Side-chain replacements in a nanobody designed against lipoate–protein ligase

The target was a lipoate–protein ligase from the TACK group, possibly a single domain, with the sequence: MRRTSMGKTLKVEMTMNVSEGRIVNVTISGDFFAYPSETLEELELEIRGKTVEEALKIIDDYEGRVKLVGASLQDVKQLIQQAGREKPDRKSPA

The starting nanobody, numbered sequentially like the target, was: EVQLQESGGGLVQAGGSLRLSCAASGSISSYDFLGWYRQAPGKQREVVAVIAPGDITEYVDSVKGRFTISRDNAKNTVYLQMNSLKPEDTAVYYCNVESFSDPSRHEWGKGTLVTVSS

The predicted pose of the binder on its target:
């Protein structure tokens, strides 16, 4: 599955079960090509239910199994790490 | 390992055409992905078109139907035919070759400027 988001090279959207610290869903999109395209979808599915740390290891296993052209799996890892640290910004008090 | 040099850029009016060439100093057939990227002022470099294994071609939506990537292995050259050019296509265009299994086999050209005037 190729993911395209006009005007952005790479975007990761992630939802977390905060009480368990586990990923509920992740979508990797942007102006890049995945080869094979279905393998990127498999990666997204395998990450479900995992902690961020487990997800990073899974992504490492996909090196050599899927190629992103115009982006990199290292960038995906960085975005997942950032999303896992980031507090929701809903104008919540500190 | 190989060195890449783009040519064919220039100033063209909207609706016009240009053909970019990317000459390699050695064999391009040992690389798995051959591509063109572009970088407009103030923006990140973005992929435009790629040739993947099996001669599968892919294009970003903004150029699909207008641009064609091709190659000539005997000449170690990659091409980008750009038709129906728009001012939004103004950018420095870069040629790139990559290996699937070896991230260190990743080479960029120096770029060629394409300016599309309205």
């Amino acid at each position: 599955m190729r993911r395209t988001s006009m005007g952005k090279t790479l975007k990761v959207e992630m939802t977390m079960n905060v009480s368990e610290g586990r990923i509920v869903n992740v979508t990797i999109s942007g102006d890049f090509f995945a080869y094979p395209s279905e393998t990127l979808e498999e990666l997204e599915l395998e990450i479900r239910g995992k902690t961020v740390e487990e997800a990073l290891k899974i992504i490492d296993d996909y090196e050599g199994r899927v190629k992103l052209v115009g982006a990199s799996l290292q960038d995906v890892k960085q975005l997942i790490q950032q999303a896992g640290r980031e507090k929701p910004d809903r104008k919540s008090p500190a | 390992e190989v060195q890449l040099q783009e040519s064919g850029g220039g100033l063209v009016q909207a609706g016009g055409s240009l053909r970019l060439s990317c000459a390699a100093s050695g064999s391009i057939s040992s690389y798995d992905f051959l591509g063109w990227y572009r970088q407009a002022p103030g923006k990140q470099r973005e992929v435009v078109a790629v040739i993947a294994p099996g001669d599968i071609t892919e294009y970003v939506d903004s150029v699909k139907g207008r641009f064609t990537i091709s190659r000539d292995n005997a000449k170690n050259t990659v091409y980008l035919q750009m038709n129906s050019l728009k001012p939004e296509d103004t950018a420095v265009y870069y040629c790139n070759v990559e290996s699937f299994s070896d991230p260190s086999r990743h080479e960029w050209g120096k770029g060629t400027l394409v300016t599309v005037s309205s």

All structures, and all judgments of whether a change helped, harmed or preserved binding, were computed rather than measured.

The first mutant combined binder replacements F33→E, V50→I, P53→L and E58→W. In CDR1, binder F33 had packed on target Y35, K67 and V69. In CDR2, V50 had touched target F33 and V69, P53 target Y35, and E58 target F33. The result was a large loss of predicted affinity, and the starting design remained the parent, the best design so far. No reliable pose emerged. A charge at position 33 probably suited its largely nonpolar surroundings poorly, although no replacement was isolated.

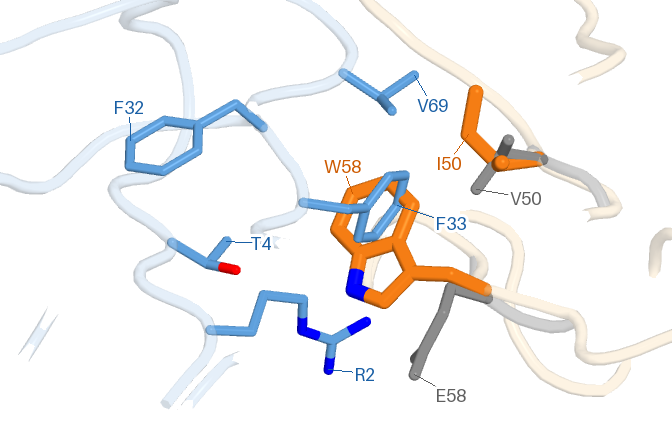
Binder E58→W and V50→I, overlaid on the parent's pose near target R2, F33 and V69, with old side chains gray, new ones orange and target residues blue. These views use one predicted model apiece and draw its polar contacts as dashes; the text counts only contacts that most of the models share.

Binder E58→K was combined with S101→Y, S104→A and H106→N. E58 had rested on target F33, while the other three, in CDR3, had no stable target contact. This mutant showed improved predicted binding and became the parent. K58 still lay on target F33, Y101 grazed target G64, and framework Q44 gained packing on target K8, while A104 and N106 made no lasting contact. These modest differences did not single out a cause.

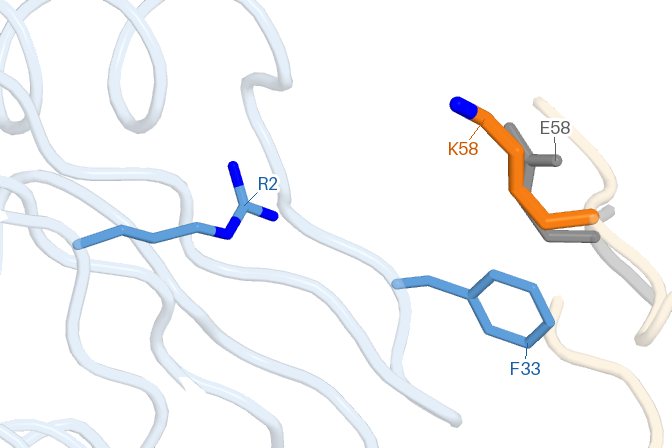
Binder E58→K beside target R2 and F33.

Binder K58→R and F100→L altered the contact with target F33 and a CDR3 ring that spanned target Y35, G64, R65, V66 and K67. The pair was predicted to weaken binding, and the parent was kept. R58 stayed on target F33, but L100 reached only Y35 and K67, and binder A52 lost its packing on Y35. Leucine's poorer coverage of the target loop was a plausible cause, though arginine may have contributed.

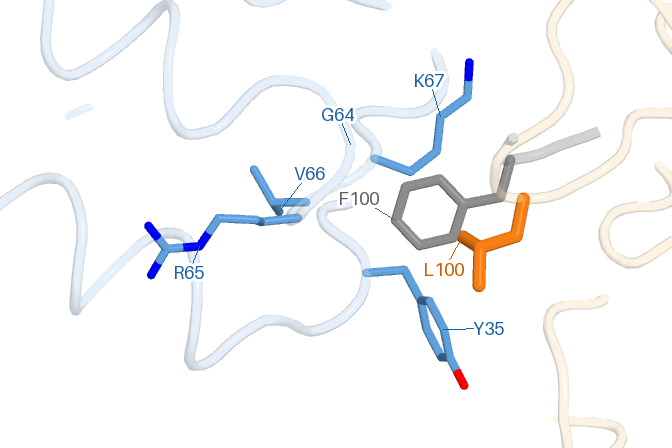
Binder F100→L with target Y35 and G64 through K67.

Binder F33→W, V50→Y, P53→F and K58→F placed bulky aromatics at positions that had together covered target F33, Y35, K67 and V69. Predicted target engagement fell far below that of the parent, which was retained. The mutant could not be placed with confidence, perhaps because so many large rings crowded the interface.

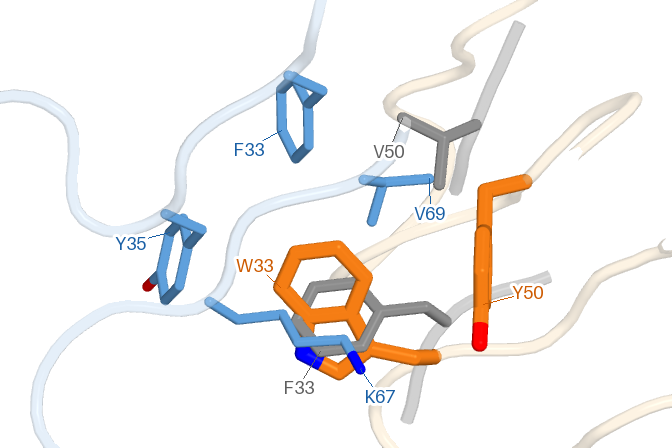
Binder F33→W and V50→Y with target F33, Y35, K67 and V69.

A52→S added a hydroxyl to a small binder CDR2 residue that had packed on target Y35. Predicted affinity was about level with the parent's, and alanine was kept. S52 only brushed Y35, suggesting that the original contact contributed little and that a small polar group was tolerated.

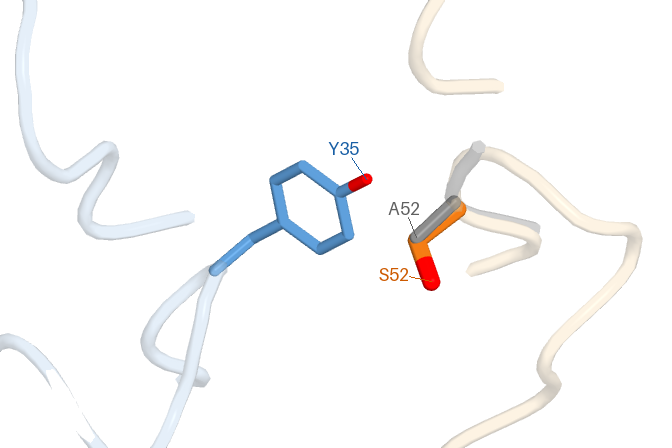
Binder A52→S beside target Y35.

Binder F33→V removed the ring that had lain against target Y35, K67 and V69. The mutant showed greatly reduced predicted binding and was set aside. No dependable pose was found. Because valine is also nonpolar, this single replacement suggested that the site needed phenylalanine's reach or flat face as well as its hydrophobicity.

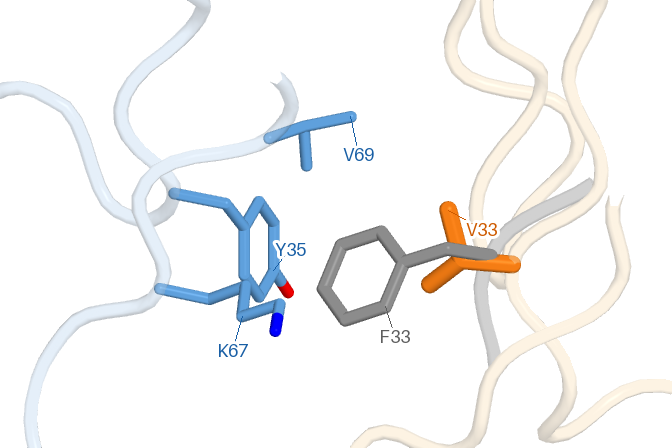
Binder F33→V, overlaid on the parent's pose, with target Y35, K67 and V69.

Binder F33→R was combined with I56→F, Y59→L and Y101→V. Besides the ring on target Y35, K67 and V69, these changed residues that had lightly touched target Y35, F33 and G64, respectively. The combination was predicted to weaken binding severely, and the parent stood. The pose was unresolved. Arginine may have been repelled by target K67, but its effect could not be separated from the others.

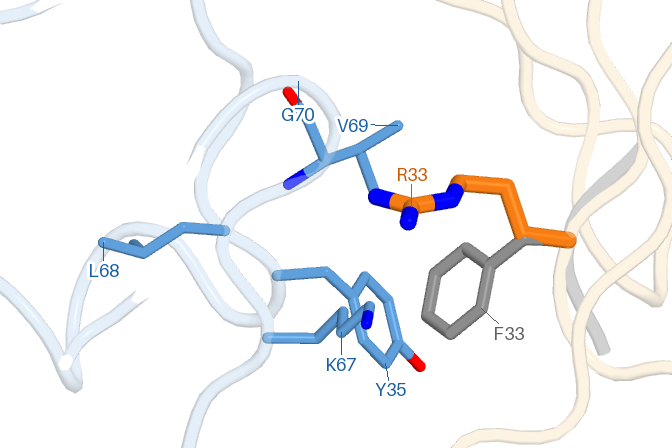
Binder F33→R, overlaid on the parent's pose, with target Y35 and K67 through G70.

Binder A52→M lengthened the side chain that had packed on target Y35. Modelled engagement improved, and the mutant became the parent. M52 reached both target F33 and Y35, and framework V60 gained packing on target F33. The flexible, nonpolar methionine probably filled space beside the two rings that alanine had left open.

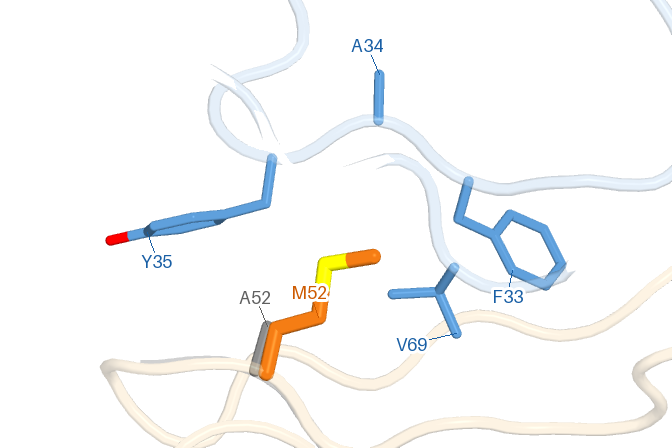
Binder A52→M with target F33, A34, Y35 and V69.

Binder M52→I and Y59→E changed that methionine, which had lain on target F33 and Y35, and a CDR2 tyrosine that had skimmed target F33. The pair gave a gain in predicted affinity and was carried forward. I52 made only marginal contact with target Y35, as did E59 with target F33. The contacts did not explain the gain, but methionine's broader packing was evidently dispensable in this combination.

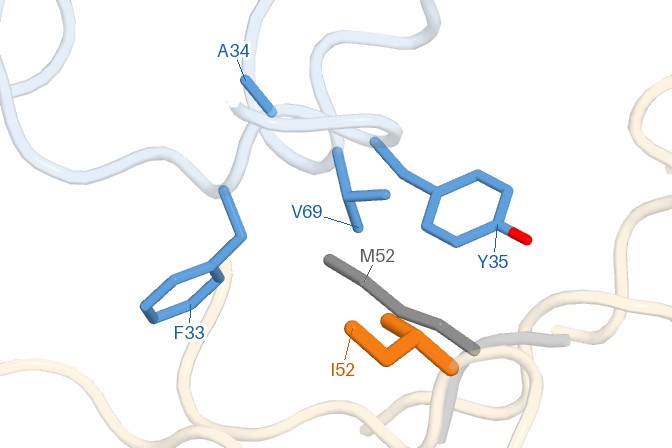
Binder M52→I with target F33, A34, Y35 and V69.

Binder K58→V shortened the side chain resting on target F33. The mutant showed far weaker predicted binding, so lysine stayed. V58 still packed on the same ring, leaving no lost contact to account for the result. Lysine's length or charge may have mattered, or a β-branched residue may have fitted the position poorly.

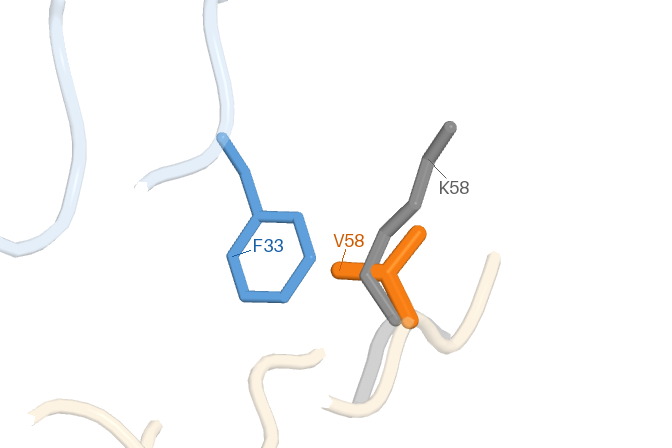
Binder K58→V beside target F33.

In binder CDR3, E98→Q neutralized a residue that had formed a salt bridge with target K67, and A104→S changed one without a stable contact. The pair was predicted to leave binding essentially unchanged and was not adopted. Q98 hydrogen-bonded to K67, while S104 had no persistent partner. A neutral acceptor therefore appeared able to stand in for the charge.

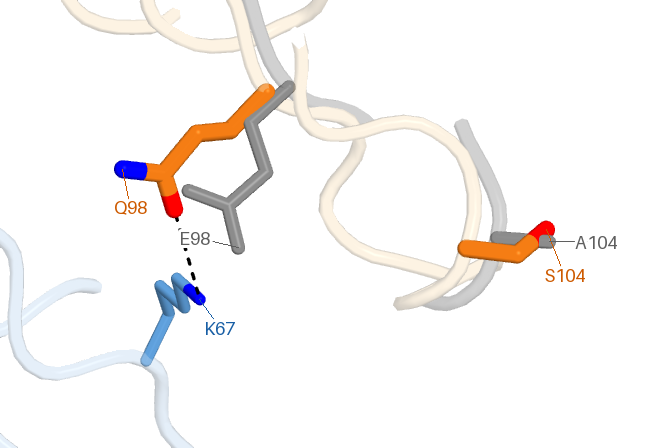
Binder E98→Q and A104→S, with target K67.

Binder E98→S and F100→D replaced both the salt bridge partner of target K67 and the ring covering target Y35 and G64 through K67. Computed engagement dropped sharply, and the parent was unchanged. Both new residues merely grazed K67. Binder Y101 gained packing on target G64 and V66 and a hydrogen bond to the R65 backbone, but this apparently could not compensate for two side chains too short to do their predecessors' work.

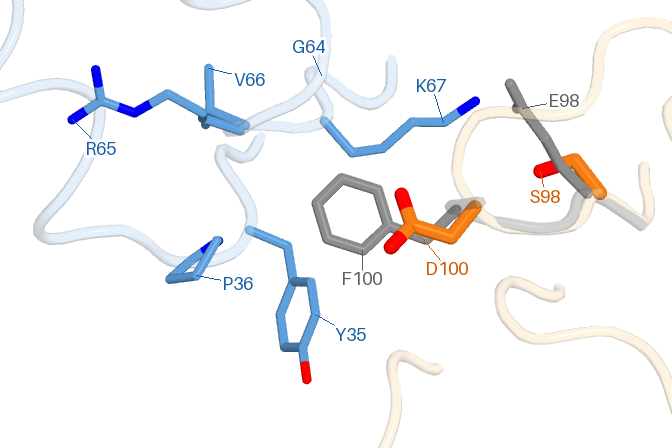
Binder F100→D and E98→S with target Y35, P36 and G64 through K67.

Binder F33→I and K58→R changed the residues packing on target Y35, K67 and V69 and on target F33, respectively. A large loss of predicted affinity followed, and neither was kept. I33 held K67 and V69 but lost Y35, while R58 remained on target F33. The missing ring-to-ring contact was a likely cause, although arginine had now appeared in two weaker mutants and could not be cleared.

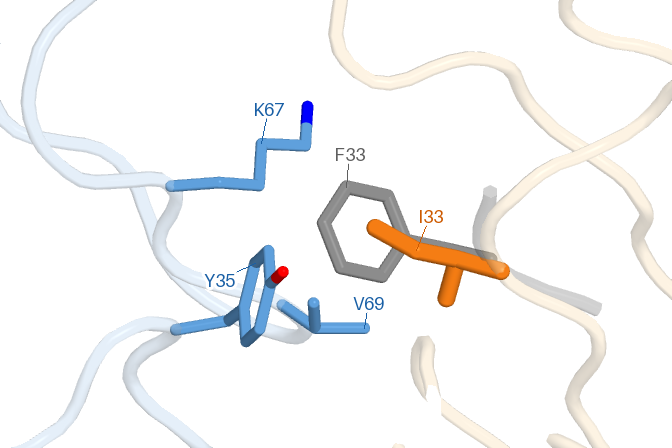
Binder F33→I with target Y35, K67 and V69.

Binder F33→Y and F100→W enlarged two rings that had shared target Y35 and K67, the first also touching V69 and the second G64 through V66. The mutant showed much poorer predicted binding and was dropped. Y33 retained only K67, and W100 lost G64, although binder I52 gained packing on Y35. Aromatic character alone seemed insufficient, with at least one site sensitive to the added size or polarity.

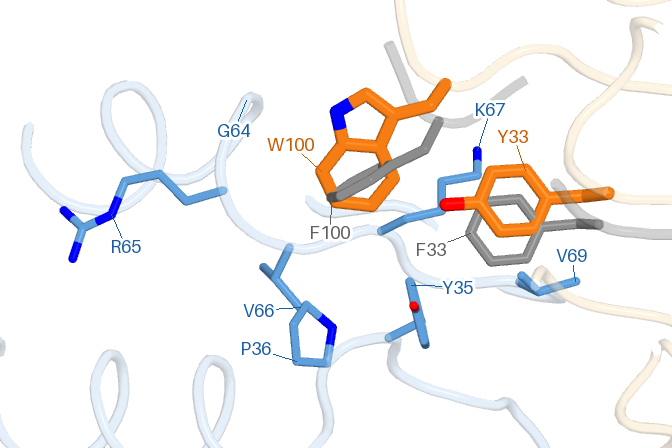
Binder F100→W and F33→Y with target Y35, G64 through K67, and V69.

Binder F33→W, P53→W, K58→M and E98→W were introduced together. The old residues had supplied packing on target F33, Y35, K67 and V69 and the salt bridge to K67. The set was predicted to weaken binding greatly, and the parent was retained. The nanobody adopted a different pose, with all three tryptophans on target Y35 and W53 also hydrogen-bonded to it. W33 still touched K67 and V69, M58 lay on target F33, and W98 packed on R65 and K67 without a salt bridge. The added bulk may have forced a less favorable orientation.

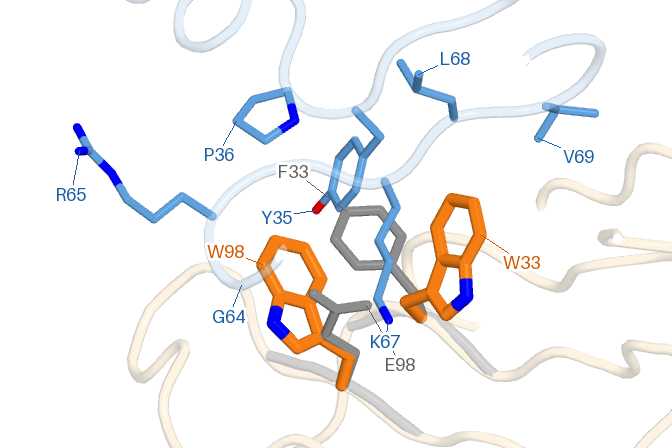
Binder F33→W and E98→W, with the parent overlaid on the mutant's pose, near target Y35, R65, K67 and V69.

Binder V50→Y enlarged a compact residue seated against target F33 and V69. Predicted engagement was far below the parent's, and valine was kept. Y50 touched the same two residues, so the loss probably reflected crowding or an unsatisfied hydroxyl in a nonpolar space.

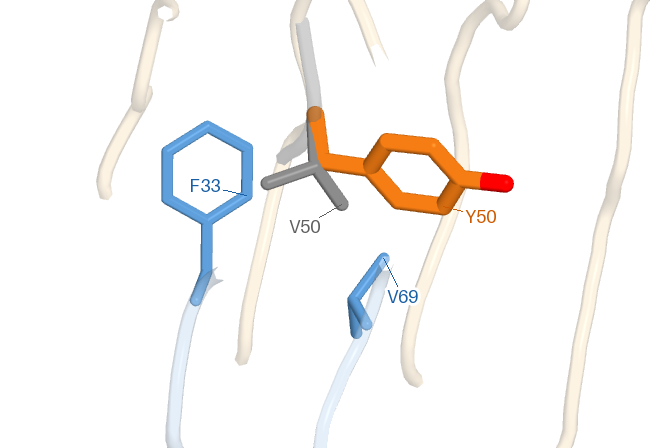
Binder V50→Y with target F33 and V69.

Binder F33→L was joined by I52→V, P53→F and E59→I. Binder F33 had packed on target Y35, K67 and V69 and P53 on Y35, while I52 and E59 had brushed target Y35 and F33, respectively. Predicted affinity fell steeply, and the parent stayed in place. No credible pose was obtained. The result was consistent with a need for phenylalanine at position 33, without isolating it.

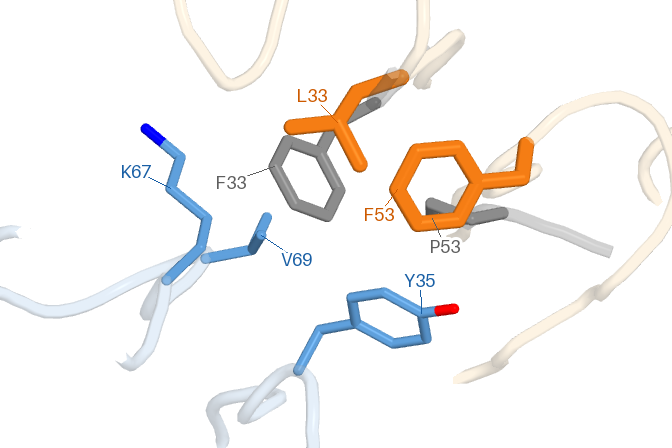
Binder F33→L and P53→F with target Y35, K67 and V69.

Binder F33→N put a small amide in place of the ring on target Y35, K67 and V69. The mutant showed much weaker predicted binding and was discarded. N33 packed on and hydrogen-bonded to Y35 but lost K67 and V69. Binder Q44, I52 and E98 gained packing on target K8, Y35 and K67, respectively, yet these additions apparently did not replace the ring's broad nonpolar contact.

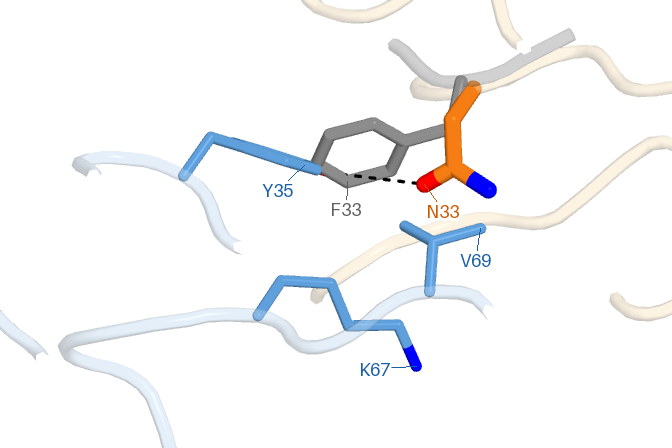
Binder F33→N with target Y35, K67 and V69.

Binder I52→V and P53→R changed neighbors that had, respectively, grazed and packed on target Y35. They were predicted to weaken binding substantially and were not carried forward. V52 packed on Y35, but R53 made no stable target contact. Losing proline's packing or its constraint on the CDR2 loop was a reasonable explanation, though valine was not tested alone.

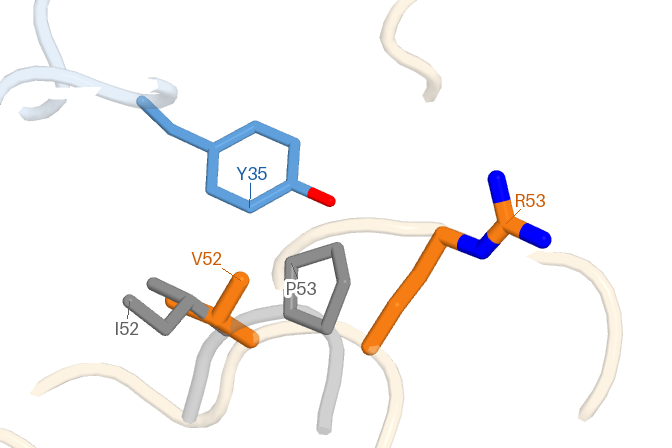
Binder I52→V and P53→R beside target Y35.

The best design overall carried A52→I, E58→K, Y59→E, S101→Y, S104→A and H106→N. It had a confidently modelled interface and was predicted to bind far better than the starting nanobody. Its sequence was: EVQLQESGGGLVQAGGSLRLSCAASGSISSYDFLGWYRQAPGKQREVVAVIIPGDITKEVDSVKGRFTISRDNAKNTVYLQMNSLKPEDTAVYYCNVESFYDPARNEWGKGTLVTVSS

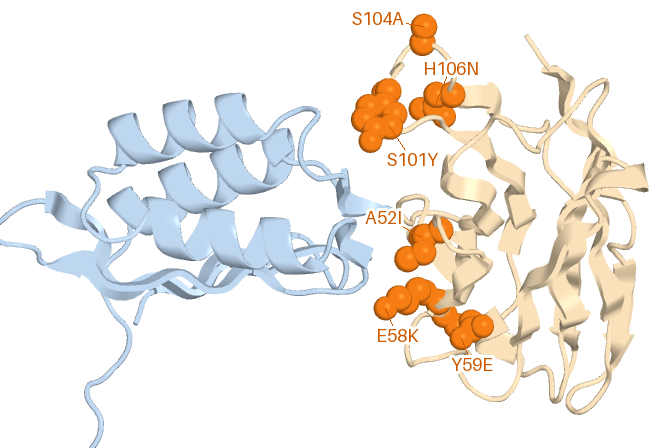
The final complex, with the target pale blue, the binder pale orange and side chains that differ from the start shown as orange spheres.

Overall, the predictions favored close nonpolar packing over target F33, Y35, K67 and V69. They favored phenylalanine at binder position 33, bridging Y35, K67 and V69, and at position 100, covering Y35 and G64 through K67, although the latter was changed only in combinations. They also favored compact valine at 50, lysine at 58 against target F33, proline at 53 against Y35, and glutamate or glutamine at 98 to meet K67. Binder framework residues Y37, V47 and V60 completed the interface on target D31, F33 and G70. Position 52 was more permissive, with methionine preferred to alanine and isoleucine favored when paired with E59. The predictions argued most directly against small side chains at 33, tyrosine at 50 and valine at 58, and also against adding several bulky aromatics at once.